# Shaping an antibody against a Paenibacillaceae helix-turn-helix protein

The target is a helix-turn-helix conjugative transposon-like domain-containing protein from Paenibacillaceae.

Target sequence: MENKDDAEMITDRQLLELMQAVRQKDPEAMLQLIQLYKEDIVNISKFIHMPKEDAVSEIILEFLEYIQRSD

Starting antibody Fv, numbered sequentially along each chain: VH: EVQLVESGGVLVKPGGSLKLSCAASGFSLRSYNMSWVRQTPEKRLEWVATIIQLIDRMYYTDDVKGRFTVSRDNARNNLFLQMSHLRSEDTGIYYCSRVRPDIGTDFWGRGTTLTVSS VL: DIQMTQSPTSLSVSVGETVTITCRISENIDNDLAWYQQKEGKSPQLLVYAASNLADGVPSRFSGSGSGTQYSLKINSLQSEDFGNYYCQHHYNLPLTFGGGTKVEIK

Structure prediction before any mutation:
Amino acid sequence: MENKDDAEMITDRQLLELMQAVRQKDPEAMLQLIQLYKEDIVNISKFIHMPKEDAVSEIILEFLEYIQRSD
Amino acid sequence: EVQLVESGGVLVKPGGSLKLSCAASGFSLRSYNMSWVRQTPEKRLEWVATIIQLIDRMYYTDDVKGRFTVSRDNARNNLFLQMSHLRSEDTGIYYCSRVRPDIGTDFWGRGTTLTVSS
Amino acid sequence: DIQMTQSPTSLSVSVGETVTITCRISENIDNDLAWYQQKEGKSPQLLVYAASNLADGVPSRFSGSGSGTQYSLKINSLQSEDFGNYYCQHHYNLPLTFGGGTKVEIK
């Protein structure tokens, strides 16, 4: 089983800072966060019954919206 | 070492309510999708519910929609299944499980037994 | 919903025999199929994932095969610890569904 921390080598503090920047709608931070979770996003798309590109886009939107709403 | 320990299963009368708990250790609950799966007295396995942690979405099998709710406390590493309007066909062993979309269920809990009977 | 038909429902076999369990699926699931083993009184455990990959610690006498709508689990030279129930499951989409199970018991 892969460990996300092993694959990405990002610290908890760096992730927290990235999430704060995403909450402030920084587009570079949004892209970086999507890239960090890219494999998770693709894997989750398998649970949604629609064409893959549409499912991935929907999950990205929901993921960013969730981060921006939560603390 | 990964462990999943369910609790709360008891004898309940039809129409009753019950909350099951699942204590996770050895991994962070917030990093994984989690499911509830039940095993009937006839030994069939039935998917009940899944939480997709990344987008905070809960999905349920049709049979339990409106009656069962999944929730979690990521800080305490606990998953819950709140059940209401219980029926005799809800009788079974309830497992919480850790799910990877490309693998399936990579860990199963030890189970907790719910009996719904008059 | 994707429907799964697992056969046989039960097998009565001796140690050393070869066992094959089949799972037929109502539509193509693109190898998103897992096999689980459940020994008497225990929880299920992952045996095979992605149709043909052995989970960590699973003996090489187990193998998974198949594609599309038909998959098989094979146990070569069955050992005494292999008796129990076996289940296939797809995880191609929601709802997740399981096969009906196969009880493998001593003859």

All structures and outcomes come from comparing predicted interfaces, not from measurement.

## Round 1: H:p.Asp102Ser

Predicted binding is essentially unchanged, and the starting design remains the parent. (H: and L: mark the antibody's heavy and light chains; unprefixed residues are the target's.) In CDR-H3, H:Asp102 forms a salt bridge with Lys46, whereas serine only grazes Asn43. L:Asn93 also loses its hydrogen bond to His49. The salt bridge appears dispensable, perhaps because exposed charges are already well stabilized by water.

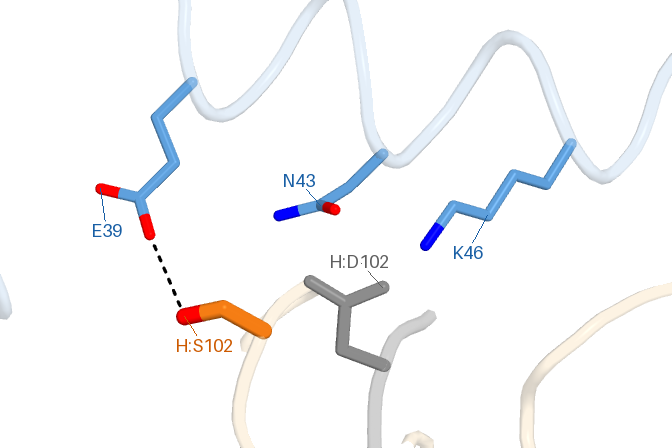
H:p.Asp102Ser near Glu39, Asn43 and Lys46, with the old side chain gray, the new one orange and target residues blue. Throughout, dashed lines are the polar contacts of just the one model drawn; the text goes by what most predictions agree on, which may be fewer bonds.

## Round 2: H:p.Tyr32Phe + H:p.Ile52Val + H:p.Asp102Leu

The modelled interface deteriorates, and the variant cannot be placed reliably. In the parent, H:Tyr32 in CDR-H1 makes no consistent contact, while H:Ile52 in CDR-H2 rests against Ile44 and Phe47. Valine shortens that hydrophobic side chain, and leucine removes the charge facing Lys46. Their separate effects are unresolved.

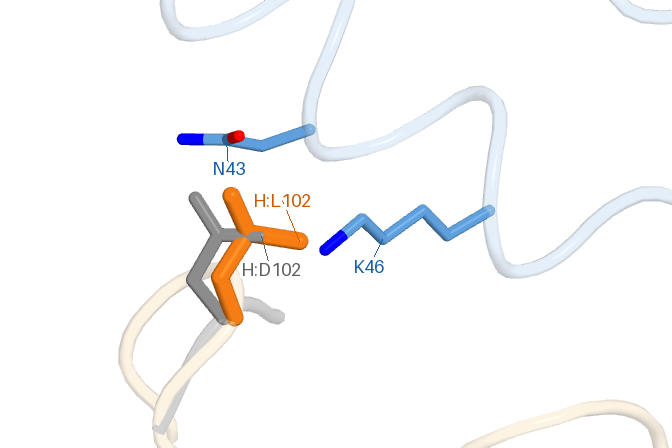
H:p.Asp102Leu near Asn43 and Lys46, overlaid on the parent's pose.

## Round 3: H:p.Arg57Phe

This substitution gives a poorer predicted binder with no dependable pose. H:Arg57 in CDR-H2 forms a salt bridge with Glu62 on a target helix. Phenylalanine offers that carboxylate neither charge nor a hydrogen bond donor, which probably explains the loss.

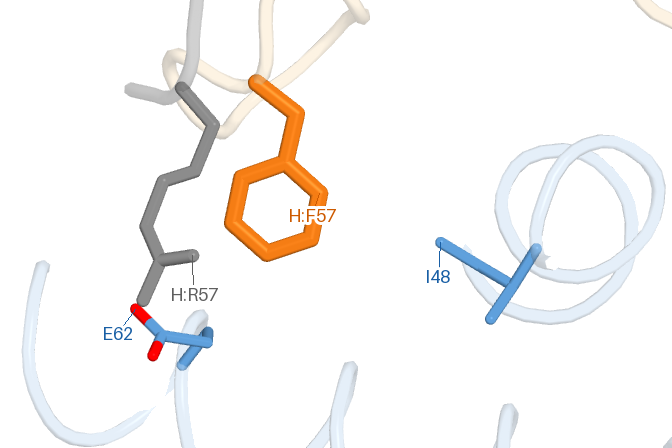
H:p.Arg57Phe near Ile48 and Glu62.

## Round 4: H:p.Val99Met + H:p.Arg100Trp + L:p.Leu94Tyr

Predicted binding is weaker, and the pose becomes uncertain. In the parent, L:Leu94 in CDR-L3 lies against Phe47, H:Val99 brushes the same ring, and H:Arg100 skims Met1 and Glu2. Every replacement is bulkier, so crowding is plausible, though no single substitution can be blamed.

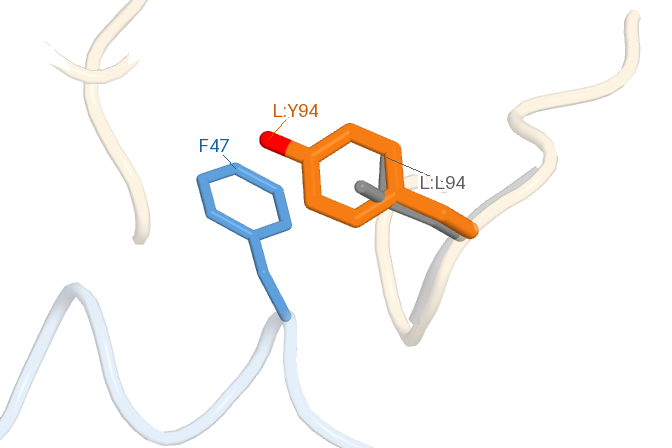
L:p.Leu94Tyr near Phe47, overlaid on the parent's pose.

## Round 5: H:p.Leu54Ile + H:p.Asp56Ser + H:p.Pro101Tyr

The result is a predicted loss without a settled binding position. The parent's H:Leu54 nestles among Tyr37, Ile44 and Phe63, H:Asp56 meets Tyr66, and H:Pro101 lies against Asn43 and Phe47. Altered branching, a shorter side chain or a large ring replacing proline could each disturb this fit.

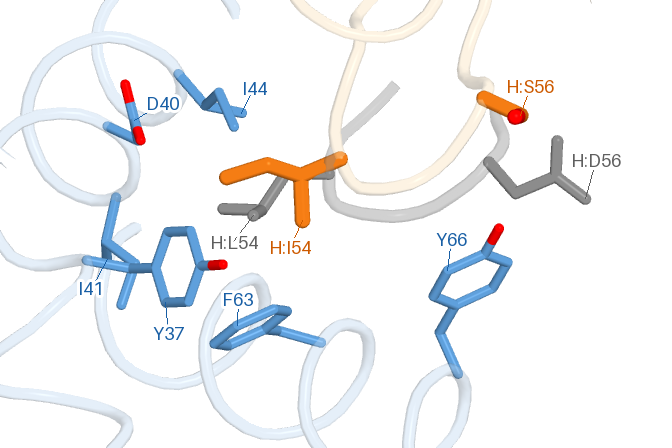
H:p.Leu54Ile + H:p.Asp56Ser near Tyr37, Ile44, Phe63 and Tyr66.

## Round 6: H:p.Asp102Leu

Tested alone, this substitution weakens predicted binding and leaves no reliable pose. Serine also gives up the Lys46 salt bridge yet is tolerated, so lost charge is an insufficient explanation. More likely, a larger hydrophobic side chain suits these polar surroundings poorly.

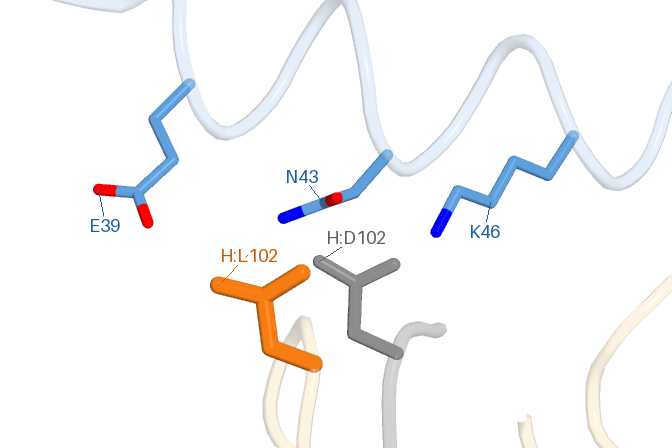
H:p.Asp102Leu near Glu39, Asn43 and Lys46.

## Round 7: H:p.Arg57Glu + H:p.Asp106Asn + L:p.Leu96Thr

The variant is a poorer predicted binder of uncertain orientation. H:Asp106 and L:Leu96 make only glancing contact in the parent, with Met1 and Phe47 respectively. Reversing the charge opposite Glu62 is the likeliest cause, consistent with round 3, although it is not isolated here.

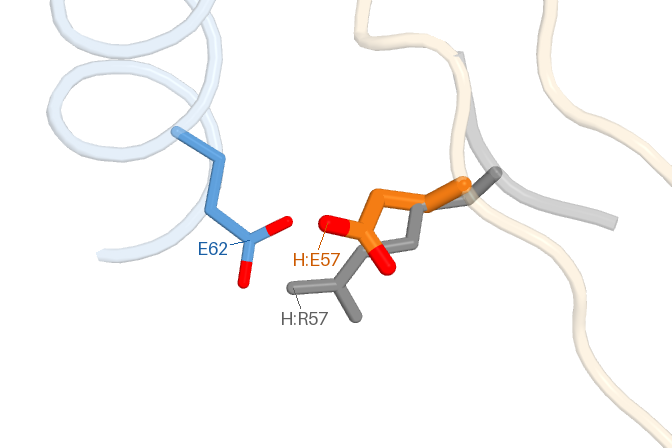
H:p.Arg57Glu near Glu62.

## Round 8: H:p.Ile55Phe + H:p.Asp56Lys + L:p.Leu94Phe

Again the modelled interface deteriorates, with no convincing placement. The parent's H:Ile55 sits against Ile59, Glu62 and Phe63. Rigid rings may fit poorly there or beside Phe47, while lysine reverses the charge next to Tyr66. Any of these could contribute.

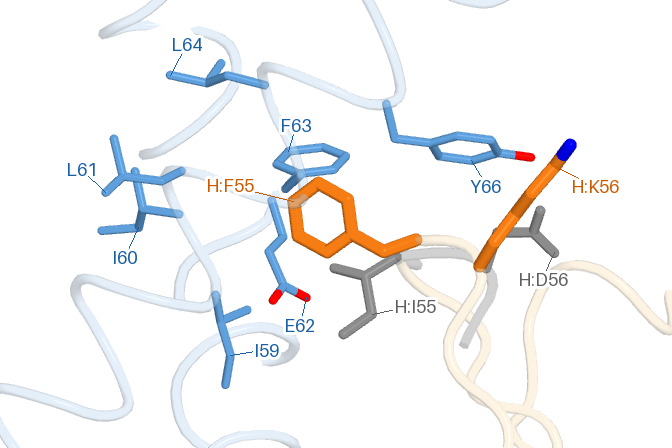
H:p.Ile55Phe + H:p.Asp56Lys near Ile59, Glu62, Phe63 and Tyr66, overlaid on the parent's pose.

## Round 9: H:p.Leu54Ser + H:p.Asp56Glu + H:p.Arg100Phe

These substitutions bring a predicted loss and an unresolved pose. Serine removes most of the hydrocarbon that H:Leu54 presents to Tyr37, Ile44 and Phe63. That may matter, but so may lengthening the acid beside Tyr66 or removing a CDR-H3 charge.

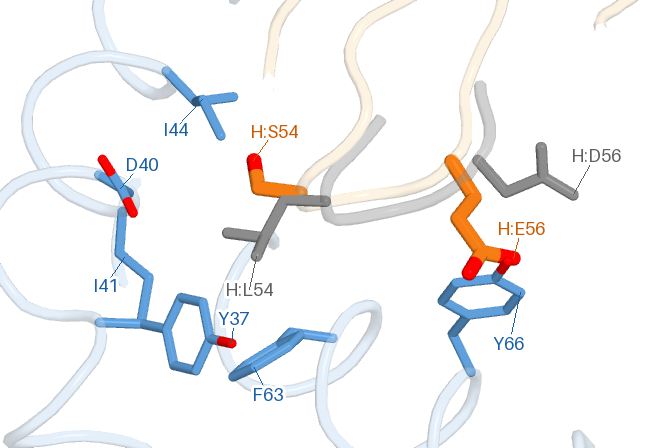
H:p.Leu54Ser + H:p.Asp56Glu near Tyr37, Ile44, Phe63 and Tyr66.

## Round 10: H:p.Leu54Arg + H:p.Arg57Glu + H:p.Asp102Glu

Predicted binding is weaker, and no trustworthy complex emerges. Although H:Glu102 keeps its negative charge, H:Arg54 would bring a charge into a largely hydrophobic patch, and H:Glu57 would face the like-charged Glu62. Either mismatch might suffice.

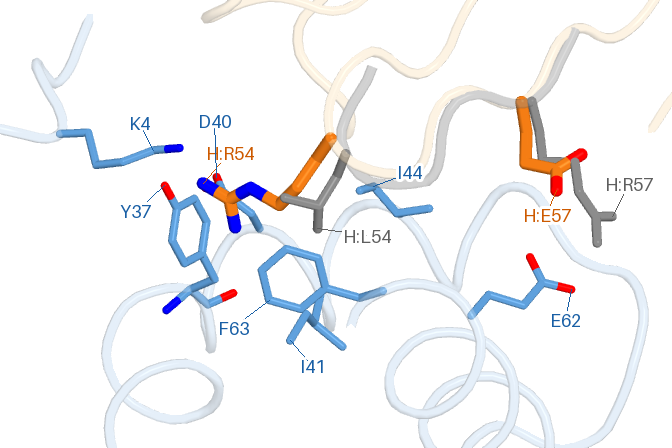
H:p.Leu54Arg + H:p.Arg57Glu near Tyr37, Ile44, Glu62 and Phe63.

## Round 11: H:p.Leu54Lys + H:p.Asp56Glu + H:p.Arg98Val

A poorer predicted binder results, its placement in doubt. Lysine would be costly to bury where H:Leu54 sits, and H:Glu56 again extends the side chain beside Tyr66. H:Arg98 has no stable target contact but may support CDR-H3, so the cause remains ambiguous.

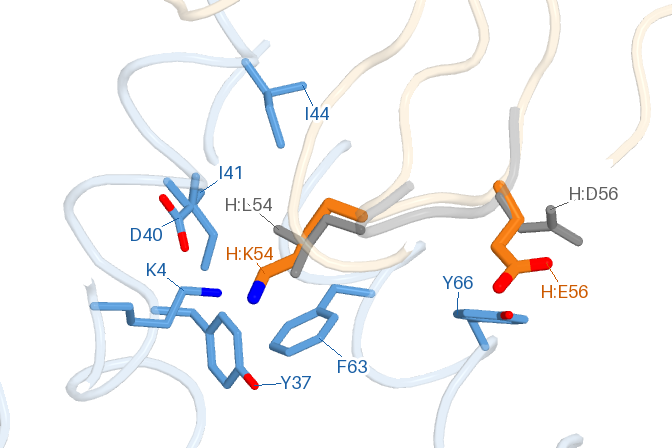
H:p.Leu54Lys + H:p.Asp56Glu near Tyr37, Ile44, Phe63 and Tyr66.

## Round 12: H:p.Asn33Thr

The predicted gain is large, and this variant becomes the parent. Like asparagine, threonine at this CDR-H1 position only brushes Ile44 and Phe47, so its own contacts do not explain the result. Elsewhere, H:Val99 settles against Phe47, H:Pro101 gains a backbone hydrogen bond to Lys46, and H:Asp56 forms a salt bridge with Arg69, while the bond from L:Asn93 to His49 disappears. The compact, less polar threonine may let neighboring loops seat better.

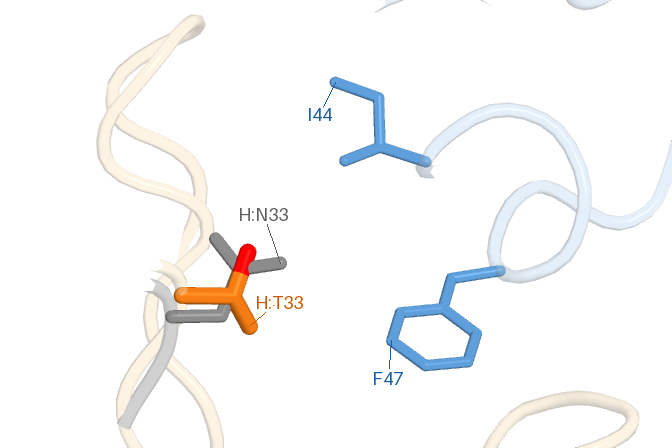
H:p.Asn33Thr near Ile44 and Phe47.

## Round 13: H:p.Pro101Ser

The modelled interface deteriorates, so proline stays. Serine retains contact with Asn43 and hydrogen bonds to it, but gives up Ile44, Phe47 and the backbone bond to Lys46. H:Val99 and L:Leu96 also lose their packing against Phe47. In this parent, that loosening apparently outweighs both the new bond and relief of a repulsion between H:Asp102 and Glu39.

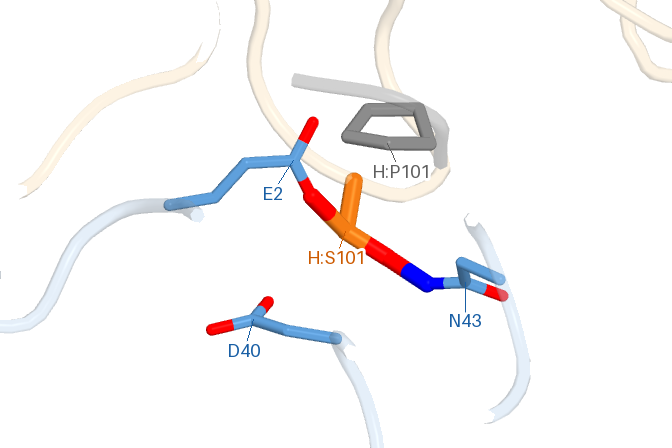
H:p.Pro101Ser near Asp40 and Asn43, with the parent overlaid on the new pose.

## Round 14: H:p.Ile55Val

Predicted binding is stronger, and valine is carried forward. It keeps contact with Ile59 and Glu62 but not Phe63. H:Thr33, H:Ile52 and H:Gln53 gain packing against Phe47, Ile48 and Ile44, respectively. Meanwhile, H:Leu54 leaves Ile41, the Arg69 salt bridge breaks, and framework H:Arg72 loses its hydrogen bond to Tyr66. Trimming one carbon may allow CDR-H2 to shift into a better overall fit.

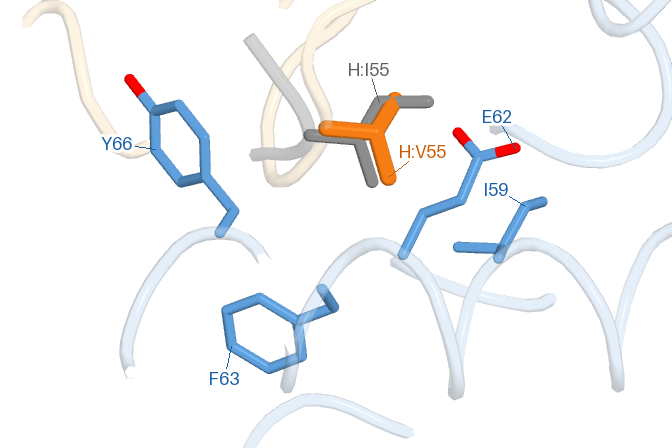
H:p.Ile55Val near Ile59, Glu62, Phe63 and Tyr66.

## Round 15: H:p.Tyr59Thr + H:p.Pro101Asn + H:p.Asp102Gln

The predicted loss is large. H:Tyr59 in CDR-H2 lies against His49 in a target loop and hydrogen bonds to its backbone; the shorter threonine makes no lasting contact. H:Asn101 keeps Asn43 and bonds to Asp40 but abandons Ile44, Lys46 and Phe47, while H:Gln102 only skims Glu39 and Asn43. H:Ile52 also loses Ile48, and L:Leu94 its backbone bond to His49. Together, the substitutions seem to loosen the hold on this helix and loop.

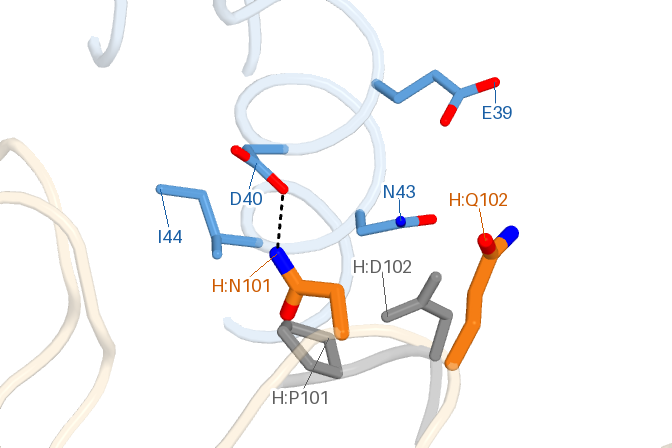
H:p.Pro101Asn + H:p.Asp102Gln near Glu39, Asp40, Asn43 and Ile44, with the parent overlaid on the new pose.

## Round 16: L:p.His91Tyr + L:p.Asn93Tyr + L:p.Leu94Met

The modelled interface improves, and these CDR-L3 substitutions enter the parent. L:Tyr91 preserves a backbone hydrogen bond to Lys46. Where asparagine grazed Lys46 and Phe47, L:Tyr93 lies against Phe47 and His49. L:Met94 keeps the Phe47 packing and trades a backbone bond to His49 for one joining its main chain to that of Phe47.

In the heavy chain, H:Arg57 gains a salt bridge with Glu58 and H:Leu54 moves from Ile44 to Asp40, while H:Thr33 and H:Ile52 lose packing against Phe47 and Ile48, respectively. Broader coverage of Phe47 and His49 may explain the gain, but the credit belongs to the set.

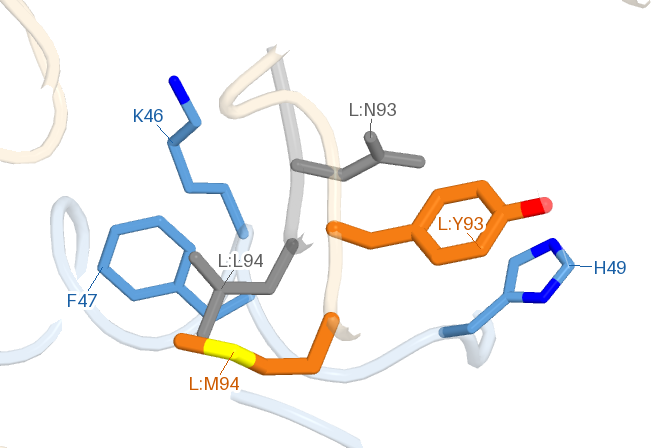
L:p.Asn93Tyr + L:p.Leu94Met near Lys46, Phe47 and His49.

## Round 17: H:p.Arg30Ser + H:p.Thr33Gly + H:p.Val55Arg

Predicted binding is much weaker, with no credible pose. H:Arg30 only brushes Met19 in the parent. Glycine removes the threonine that helped earlier, and arginine puts a long, charged side chain where valine now meets Ile59, Glu62 and Phe63. Both are plausible causes, neither isolated.

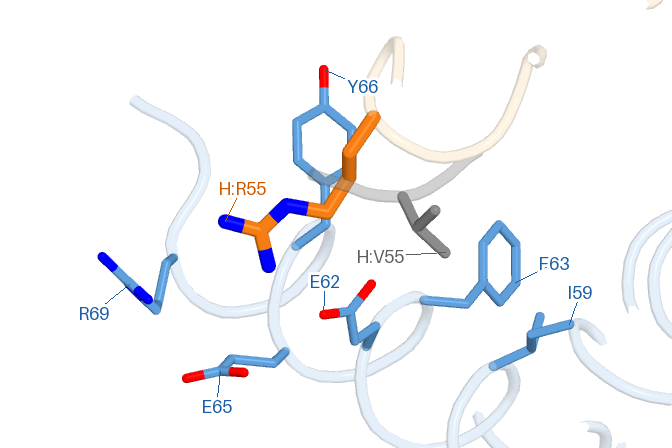
H:p.Val55Arg near Ile59, Glu62, Phe63 and Tyr66.

## Round 18: H:p.Pro101Ser

This time predicted binding holds about level, and the parent is retained. Serine loses Ile44 and Lys46, and L:Tyr91 also loses its backbone bond to Lys46. Unlike in round 13, however, serine stays against Phe47 as well as Asn43. The substitution's cost may depend on whether the surrounding residues preserve packing around Phe47.

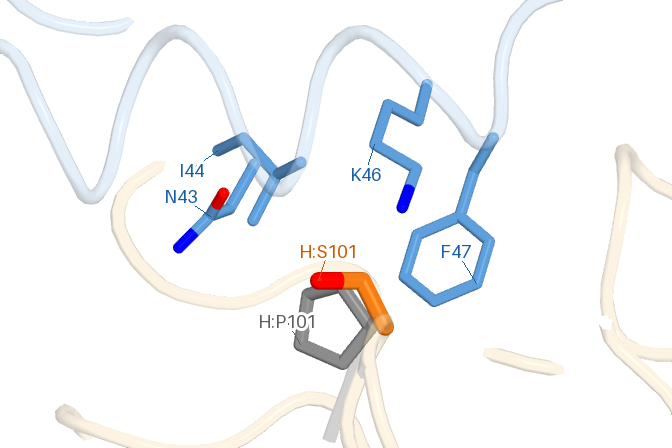
H:p.Pro101Ser near Asn43, Ile44, Lys46 and Phe47.

## The resulting design

The best design comes from round 16 and carries H:p.Asn33Thr + H:p.Ile55Val + L:p.His91Tyr + L:p.Asn93Tyr + L:p.Leu94Met. It is a far better predicted binder than the start, with a confidently modelled interface.

Final sequence: VH: EVQLVESGGVLVKPGGSLKLSCAASGFSLRSYTMSWVRQTPEKRLEWVATIIQLVDRMYYTDDVKGRFTVSRDNARNNLFLQMSHLRSEDTGIYYCSRVRPDIGTDFWGRGTTLTVSS VL: DIQMTQSPTSLSVSVGETVTITCRISENIDNDLAWYQQKEGKSPQLLVYAASNLADGVPSRFSGSGSGTQYSLKINSLQSEDFGNYYCQHYYYMPLTFGGGTKVEIK

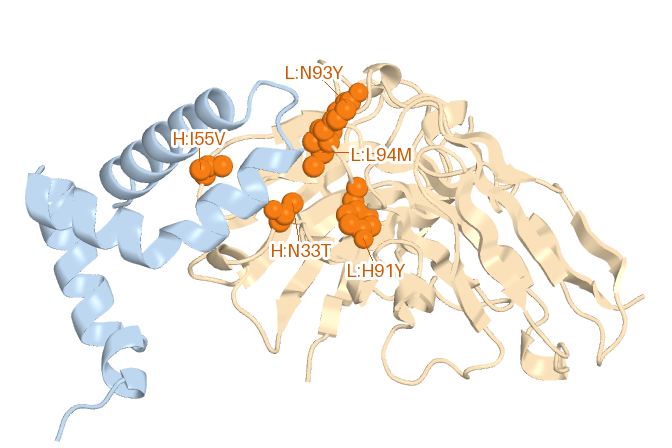
The final complex, with the target pale blue, the antibody pale orange and substituted side chains as orange spheres.

## What the target wants

The predictions favor surrounding Phe47 with hydrophobic and aromatic side chains: H:Ile52, H:Pro101, L:Tyr93, L:Met94 and L:Leu96. Compact H:Thr33 helps, apparently indirectly. Nearby, Lys46 takes a salt bridge from L:Asp32 and backbone hydrogen bonds from H:Pro101 and L:Tyr91.

The patch around Tyr37, Ile59 and Phe63 suits modest aliphatic residues, H:Leu54 and H:Val55. Beside it, positively charged H:Arg57 complements Glu58 and Glu62, while H:Asp56 and framework H:Asn74 engage Tyr66.

The models disfavor phenylalanine in place of H:Arg57 and leucine in place of H:Asp102, where small, polar serine is tolerated. On less certain evidence from combined substitutions, they also discourage charge reversal at H:Arg57, polar or charged replacements for H:Leu54, bulk at H:Val55, aromatic rings at L:Met94 and shortening H:Tyr59.